# Reading a nanobody interface with a Novosphingobium heme-binding protein

The target is a heme-binding protein from Novosphingobium sp. AAP83, possibly a single domain of it: MGSQTMGDAVIALAVARKQTVTVAIVDAGGNLLYFRRMDGTGTGTIPAAIGKAKSALALEAPTQTFSDMASRNLGLALGFLSSDFTILGGGQPIRINGMVVGGIAVSGGAGGEDDLYNNAGLAAIGATLAD

The starting binder is a 124-residue nanobody (VHH): QVQLVESGGGLVQAGGSLRLSCAASRRSFGFFNVAWFRQAPGKEREFVAKIKAFDGTTTYGDSVKGRFTISRDKGKNTVYLQMDSLKPEDTAVYYCAAINLAKDSVRAEDYRYWGQGTQVTVSS

Here is the predicted structure of the unmutated complex.
Amino acid sequence: MGSQTMGDAVIALAVARKQTVTVAIVDAGGNLLYFRRMDGTGTGTIPAAIGKAKSALALEAPTQTFSDMASRNLGLALGFLSSDFTILGGGQPIRINGMVVGGIAVSGGAGGEDDLYNNAGLAAIGATLAD
Amino acid sequence: QVQLVESGGGLVQAGGSLRLSCAASRRSFGFFNVAWFRQAPGKEREFVAKIKAFDGTTTYGDSVKGRFTISRDKGKNTVYLQMDSLKPEDTAVYYCAAINLAKDSVRAEDYRYWGQGTQVTVSS
């Protein structure tokens, strides 16, 4: 899957932008393959990044989409929470040849930028952001 | 990933009933939109019915309205197609398909995950 290539690309972009982020990448079973928290990034980003990566894998869609839906429907939000999903924006499925083979997530980016970082990781292996 | 297995197909007399099941291997299946499609020999896949995740909104193809009912169990890992008043024209391989809950479609090409299919044969 190239998880080190993806994670390193995320970190390289963060360094170039003078920002600090946390990146997590999980395999098809939801097992952690790559994790890095840059110095200075808050510890709350640890469970957020891992949870978002697992959630994007399990739901096979960007977590921002479900965060948007949940913000308009309390029952849906409670359903996600009771199923242990982290539906904060910034999680993306890793799709290769039409199949979701893992999840990637970034946390700690300035508002709305987590998917910018995810795109850097995905692009490093020839993948793209999911719709 | 979502893996789907259909069951419940078989041979039935015209006017009879069958209930198809679509089971998923993952507990997150309740957060997927699910549809049934069917394909008779020499024809393209035809939309039969769909059920939205969470709110349970259903939509039916014109040829099956009033005769077929799609539903989802409370455990959310199984979707059913109850087929009543079966006709020989309903003879086909029936496929279960799924896509994430943010997408909604009656077109087969929009669905990401597919089962292997189950044969339904309606004799006159």

The target site includes helical residues (Ala58, Leu59, Thr65, Phe66, Met69, Arg72, Leu76, Gly79, Phe80, Ser83), loop residues (Glu60, Ala61, Asn73, Phe85, Gly98) and Arg95 on a strand. All structures and binding effects here are computed, not measured.

Each variant is made from the best design so far, called the baseline. Replaced residues belong to the binder, and the residues they touch belong to the target. Numbering is sequential along each chain and follows no antibody scheme.

## Histidine in place of Tyr113

Q: The starting design has no reliable placement on the target, so Tyr113 in CDR3 has no known partners. What does histidine do here?

A: It is predicted to be beneficial and enters the baseline. His113 rests against Glu60 and hydrogen-bonds to it. The compact ring, a good donor to a carboxylate, may help settle the binder.

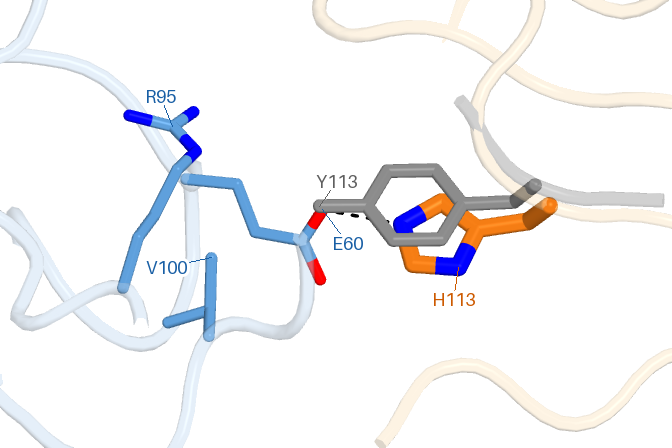
Histidine (orange) in place of Tyr113 (gray), with the target's Glu60, Arg95 and Val100 in blue. In every panel, a dashed line is a polar contact in that particular model; the text follows the consensus of the predictions, so the two can differ.

## Aspartate in place of Asn100, isoleucine in place of Leu101

Q: In CDR3, Asn100 touches Ala61, while Leu101 meets Met69 and Phe80. How do aspartate and isoleucine fare?

A: The modelled interface deteriorates sharply, and the baseline stays. The binding position becomes uncertain. Either the new charge or the altered branching could be responsible.

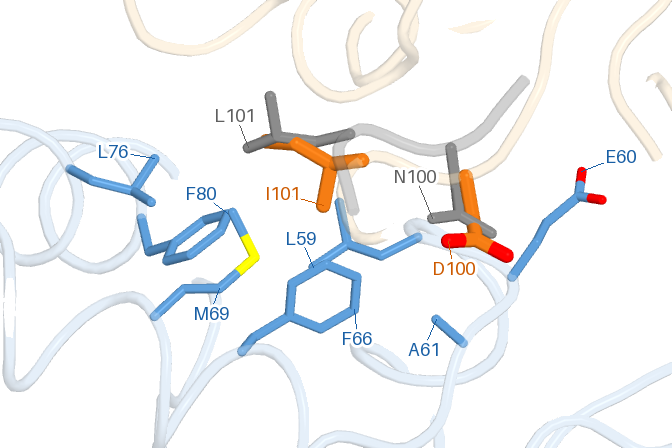
Asp100 and Ile101 with the target's Glu60, Ala61, Met69 and Phe80.

## Threonine in place of Ser28, isoleucine in place of Leu101

Q: Ser28 in CDR1 touches Ala58 and hydrogen-bonds to its backbone; Leu101 meets Met69 and Phe80. What follows from threonine and isoleucine?

A: The pair is predicted to be neutral and is not kept. Thr28 touches Phe85 instead of Ala58, and Ile101 retains only Met69. Gains and losses may roughly cancel.

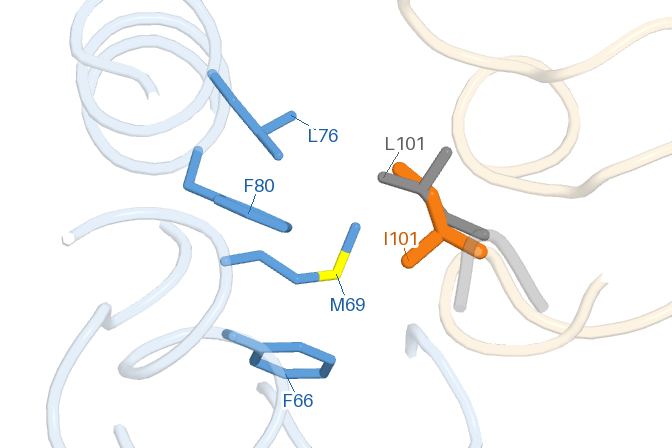
Ile101 with the target's Phe66, Met69, Leu76 and Phe80.

## Threonine in place of Ser28, aspartate in place of Asn100, isoleucine in place of Leu101

Q: These positions contact Ala58, Ala61, and Met69 with Phe80, respectively. What if all three change together?

A: The combination is predicted to be strongly deleterious, with no dependable placement. It differs from the previous variant only by Asp100, which implicates that residue in this setting.

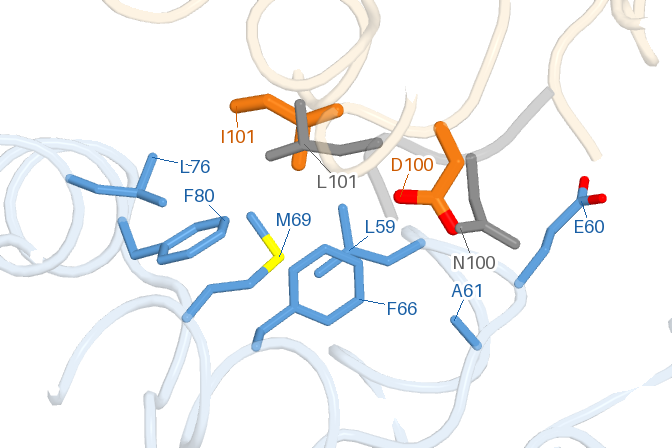
Asp100 and Ile101 with the target's Leu59, Glu60, Ala61 and Met69.

## Aspartate in place of Asn100

Q: Asn100 lies against Ala61. What does aspartate do alone?

A: The modelled interface deteriorates, so asparagine stays. The binder's placement is again unclear. Aspartate trades a neutral amide for negative charge near the target's Glu60, which may be costly without a compensating partner.

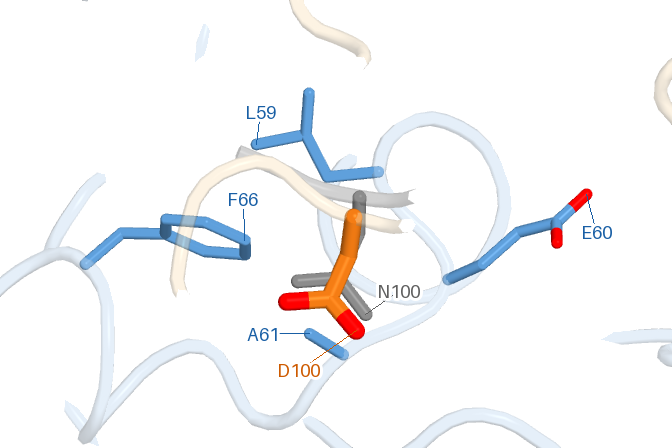
Asp100 with the target's Leu59, Glu60, Ala61 and Phe66.

## Valine in place of Phe31, asparagine in place of His113

Q: Phe31 in CDR1 contacts Leu59, Gly79, Phe80, Ser83 and Phe85, and His113 bonds to Glu60. How do smaller side chains compare?

A: They are predicted to be deleterious and are dropped. No clear binding arrangement emerges. Valine probably cannot fill the ring's space, though losing the histidine may also matter.

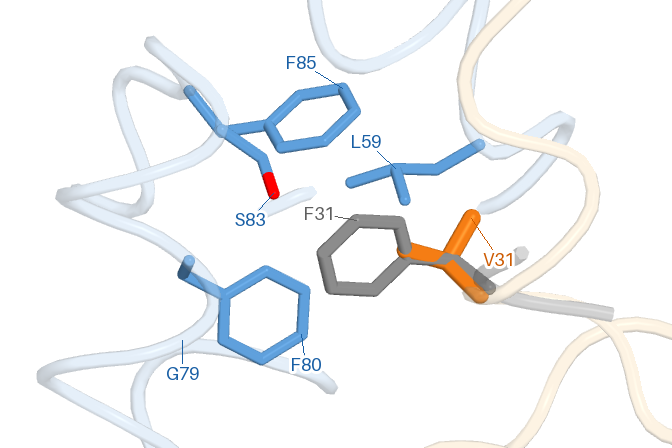
Val31 with the target's Leu59, Gly79, Phe80, Ser83 and Phe85.

## Leucine in place of Lys52, isoleucine in place of Leu101

Q: Lys52 in CDR2 has no lasting target contact, while Leu101 touches Met69 and Phe80. What do leucine and isoleucine bring?

A: The modelled interface improves, and both join the baseline. Leu52 also stays clear of the target, and Ile101 meets Met69 and Leu76. The binder's Phe31 gains Leu76, while its Phe54 gains Met69 and a backbone hydrogen bond to Asn73. The loops may sit better on this hydrophobic surface, but neither replacement is isolated.

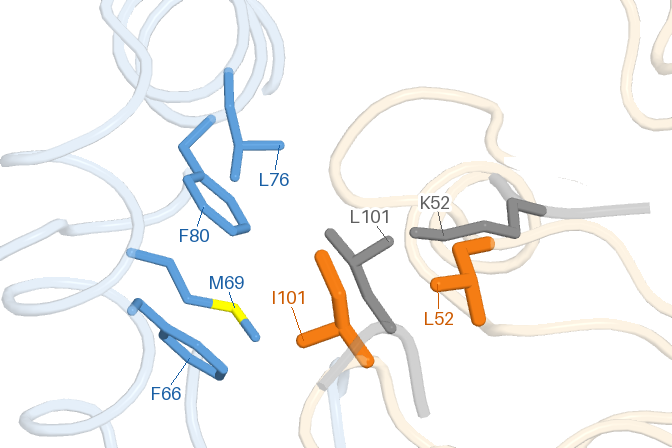
Leu52 and Ile101 with the target's Phe66, Met69, Leu76 and Phe80.

## Glutamine in place of Phe31

Q: Phe31 now contacts Leu59, Leu76, Gly79, Phe80, Ser83 and Phe85. What is the effect of glutamine?

A: It is predicted to be strongly deleterious, and phenylalanine remains. The model cannot place the variant with confidence. A flexible polar amide is probably a poor substitute for a broad ring in this largely nonpolar patch.

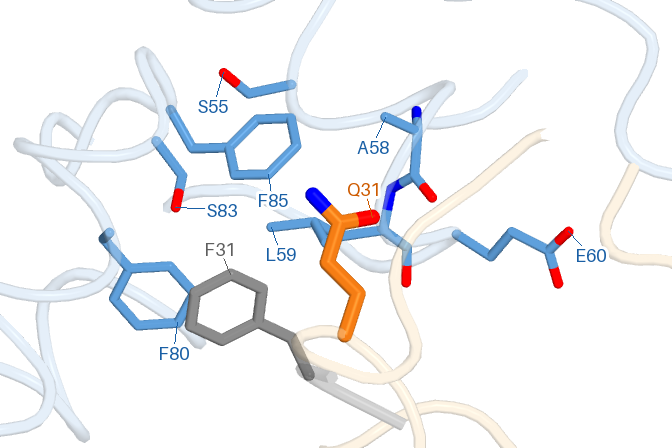
Gln31, overlaid on the baseline's pose, with the target's Leu59, Phe80, Ser83 and Phe85.

## Tryptophan in place of Phe54

Q: Phe54 in CDR2 lies against Met69, Arg72, Asn73 and Leu76, with a backbone hydrogen bond to Asn73. How does a larger ring fare?

A: The modelled interface deteriorates, leaving the baseline unchanged. Trp54 keeps the same partners and hydrogen bond, so the contacts do not explain the result.

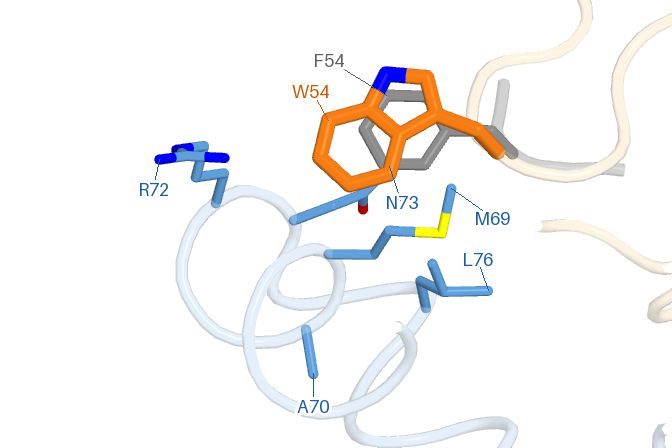
Trp54 with the target's Met69, Arg72, Asn73 and Leu76.

## Threonine in place of Ser28, proline in place of Gly30

Q: Ser28 touches Ala58 and Phe85 and bonds to the Ala58 backbone; Gly30 has no persistent partner. What happens with threonine and proline in CDR1?

A: The pair is predicted to be beneficial and is carried forward. Thr28 loses the hydrogen bond but touches Ala58, Leu59 and Phe85, and the binder's Ala102 gains Thr65. Pro30 makes no lasting contact. Threonine's methyl may suit the nonpolar surface and proline may stiffen the loop, though their shares are unknown.

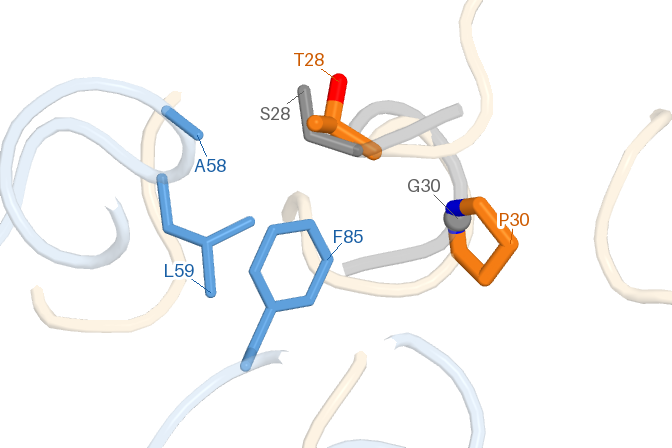
Thr28 and Pro30 with the target's Ala58, Leu59 and Phe85.

## Aspartate in place of Gly56, serine in place of Thr57, aspartate in place of Asn100

Q: Gly56 and Thr57 in CDR2 lack regular target contacts. Asn100 now touches Glu60 and Ala61 and bonds to the Glu60 backbone. What do these replacements do?

A: The modelled interface improves, and all three enter the baseline. Asp56 and Ser57 remain off the target. Asp100 loses the hydrogen bond, keeps both neighbours and forms a salt bridge with Arg95. The binder's Lys103 and Arg112 also approach Arg95, so aspartate may offset the crowded positive charge. That could explain the contrast with earlier Asp100 variants, but the CDR2 replacements may contribute too.

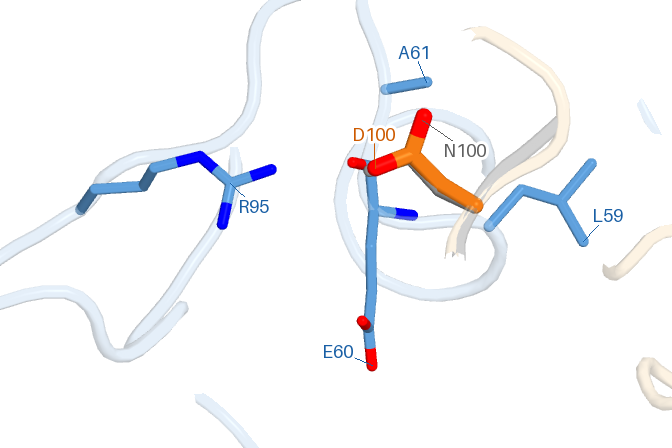
Asp100 with the target's Leu59, Glu60, Ala61 and Arg95.

## Leucine in place of Phe32

Q: Phe32 in CDR1 rests on Leu59 and Glu60. How does leucine compare?

A: It is predicted to be strongly deleterious and is discarded. Leu32 holds no stable target contact, suggesting that this position needs the ring's reach or flat shape as well as hydrophobicity.

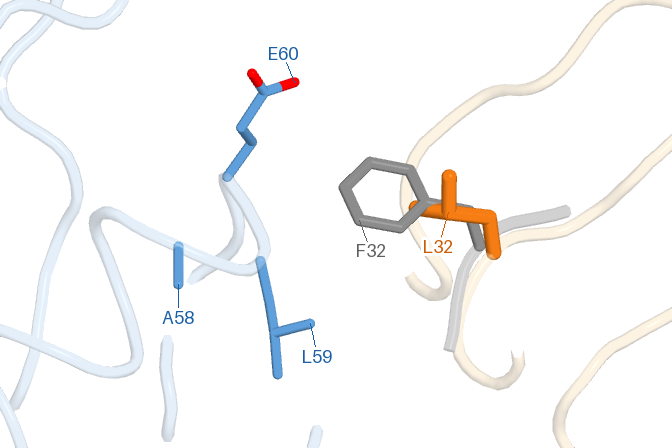
Leu32 with the target's Ala58, Leu59 and Glu60.

## Aspartate in place of Ser57, leucine in place of Ile101

Q: Ser57 stays off the target, whereas Ile101 touches Phe66, Met69 and Leu76. What comes of aspartate and a return to leucine?

A: The modelled interface deteriorates greatly, and neither is kept. Asp57 finds no partner, and Leu101 shifts to Thr65, Phe66 and Phe80. The binder's Phe54 gains Phe80, but in CDR1 its Arg27 loses Phe85, Thr28 loses Ala58 and Phe31 loses Leu76. Leucine's shape may alter how the binder sits, although Asp57 cannot be excluded.

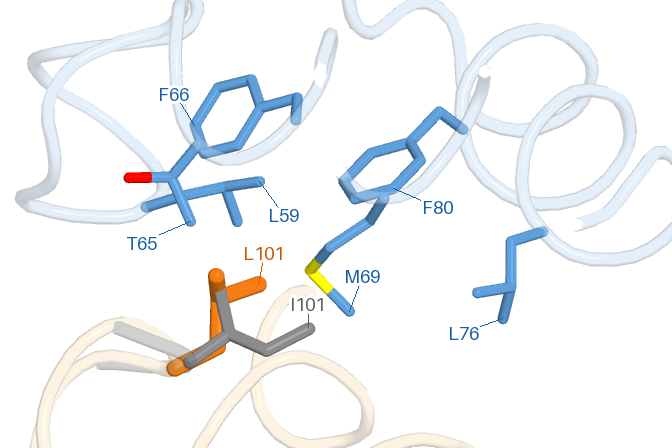
Leu101 with the target's Thr65, Phe66, Met69, Leu76 and Phe80.

## Tyrosine in place of Phe54, serine in place of Ile101

Q: Phe54 contacts Met69, Arg72, Asn73 and Leu76; Ile101 contacts Phe66, Met69 and Leu76. What do hydroxyl-bearing residues do here?

A: Together they are predicted to be strongly deleterious, so the baseline stands. Tyr54 gains a hydrogen bond to Arg72 but loses Asn73 and Leu76. Ser101 retains only Met69, and the binder's Phe31 also loses Leu76. The new bond probably cannot repay the lost hydrophobic contact.

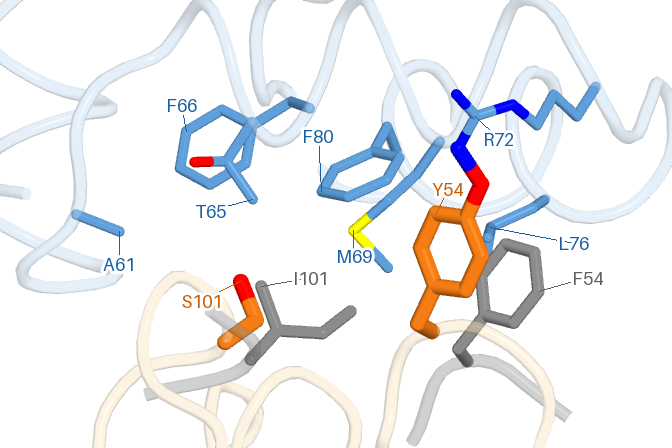
Tyr54 and Ser101 with the target's Phe66, Met69, Arg72 and Leu76.

## Valine in place of Arg27, isoleucine in place of Phe31, histidine in place of Phe32

Q: Arg27 touches Phe85 and bonds to the Ser83 backbone. Phe31 covers the patch around Phe80, and Phe32 meets Leu59 and Glu60. How does this reworked CDR1 fare?

A: The modelled interface deteriorates severely, and the variant is set aside. Its placement is unresolved. Losing both phenylalanines and arginine's hydrogen-bond donor probably removes much of the loop's grip.

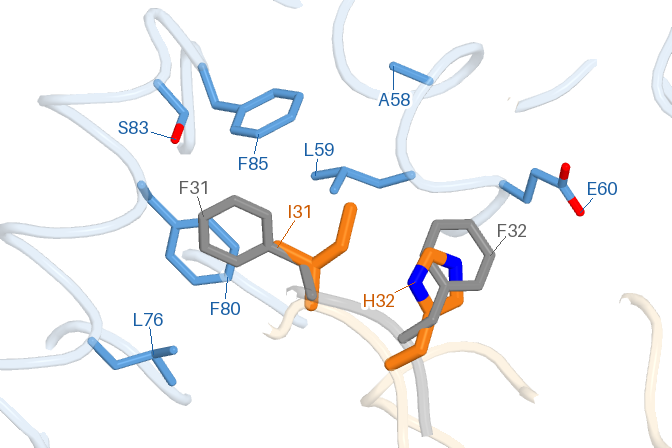
Ile31 and His32 with the target's Leu59, Glu60, Phe80 and Phe85.

## Phenylalanine in place of Ile101, lysine in place of Ala102, threonine in place of His113

Q: Ile101 touches Phe66, Met69 and Leu76, Ala102 touches Thr65, and His113 bonds to Glu60. What follows from changing all three in CDR3?

A: The set is predicted to be strongly deleterious and is not adopted. No trustworthy pose results. Crowding at 101 and 102 or loss of the histidine's bond could each contribute.

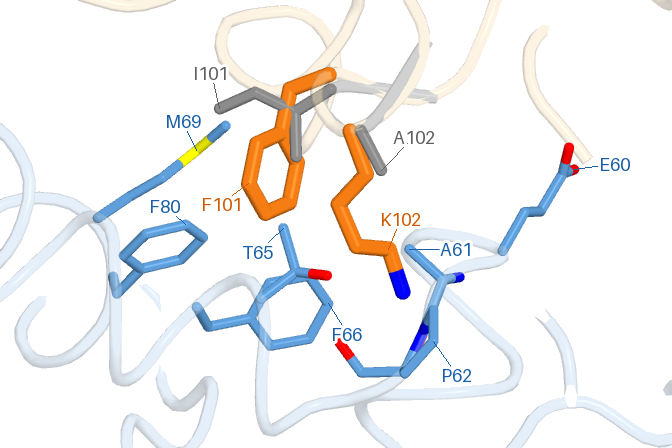
Phe101 and Lys102, overlaid on the baseline's pose, with the target's Thr65, Phe66 and Met69.

## Aspartate in place of Thr28, asparagine in place of Ile101

Q: Thr28 lies against Ala58, Leu59 and Phe85, and Ile101 against Phe66, Met69 and Leu76. What do aspartate and asparagine do?

A: The modelled interface deteriorates markedly, and the baseline holds. The binding position is uncertain. Both put strongly polar groups against nonpolar surfaces, where shedding water is probably costly.

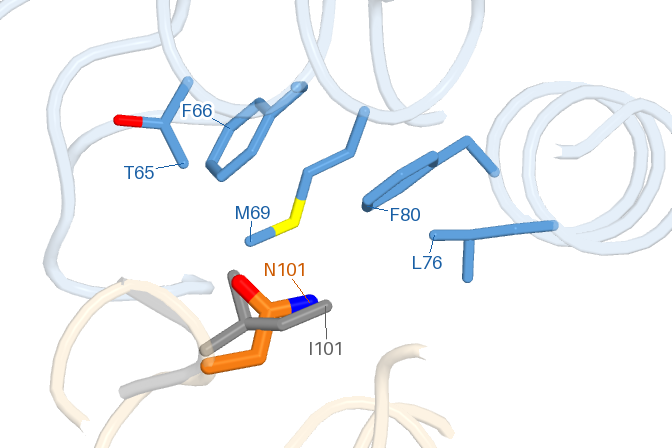
Asn101, overlaid on the baseline's pose, with the target's Phe66, Met69 and Leu76.

## Leucine in place of Thr28, methionine in place of Phe54, tryptophan in place of Ala102

Q: Thr28 meets Ala58, Leu59 and Phe85, Phe54 spans Met69, Arg72, Asn73 and Leu76, and Ala102 meets Thr65. How do these hydrophobic alternatives compare?

A: They are predicted to be strongly deleterious and are not kept. The variant lacks a convincing placement. Tryptophan may be too bulky, or methionine a poor match for the ring, but no single cause is isolated.

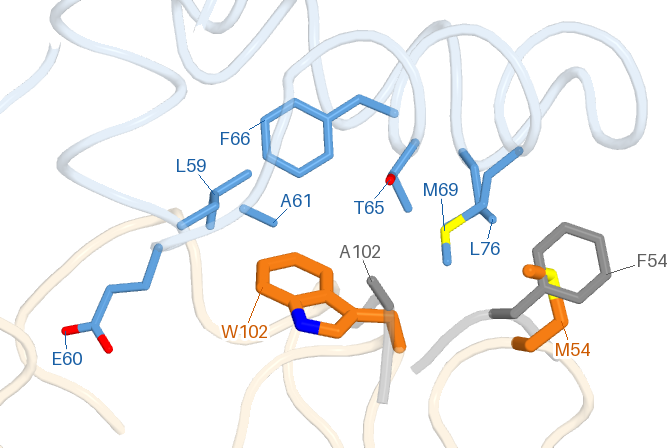
Met54 and Trp102 with the target's Thr65, Phe66, Met69 and Leu76.

## The resulting design

The best design carries Thr28, Pro30, Leu52, Asp56, Ser57, Asp100, Ile101 and His113. Its modelled interface is confident and greatly improved over the start.

Final sequence: QVQLVESGGGLVQAGGSLRLSCAASRRTFPFFNVAWFRQAPGKEREFVAKILAFDDSTTYGDSVKGRFTISRDKGKNTVYLQMDSLKPEDTAVYYCAAIDIAKDSVRAEDYRHWGQGTQVTVSS

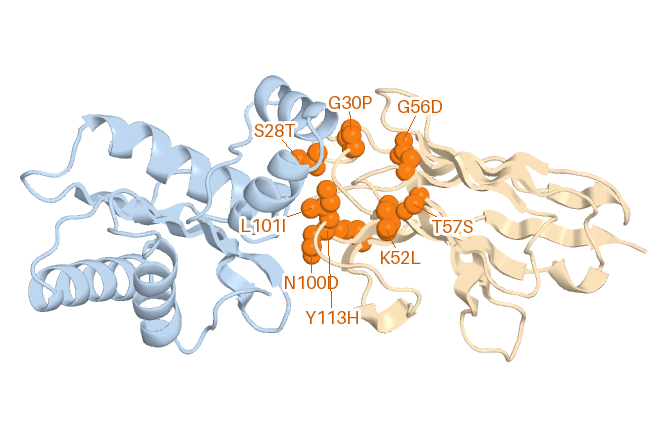
The final complex, with the target pale blue, the binder pale orange and side chains that differ from the start as orange spheres.

## What this target wants from a binder

The predictions favor a closely fitted hydrophobic centre. The binder's Phe31 covers the patch around Leu59, Leu76, Phe80 and Phe85, Phe32 meets Leu59 and Glu60, and Phe54 spans the surface from Met69 to Leu76. Single replacements support phenylalanine at each position.

Evidence from combined replacements favors isoleucine at 101 against Phe66, Met69 and Leu76, and small residues at 28 and 102. Pro30, Leu52, Asp56 and Ser57 accompany predicted gains without lasting target contact.

Polar contacts complete the modelled interface: the binder's His113 bonds to Glu60, and its Arg27 and Arg112 bond to the backbones of Ser83 and Gly98. Aspartate at 100 is favored only in the setting where it pairs with Arg95.

The predictions argue against giving up the phenylalanines, putting polar groups at 101, or adding bulk at 54 or 102. Shape appears to matter as much as hydrophobicity.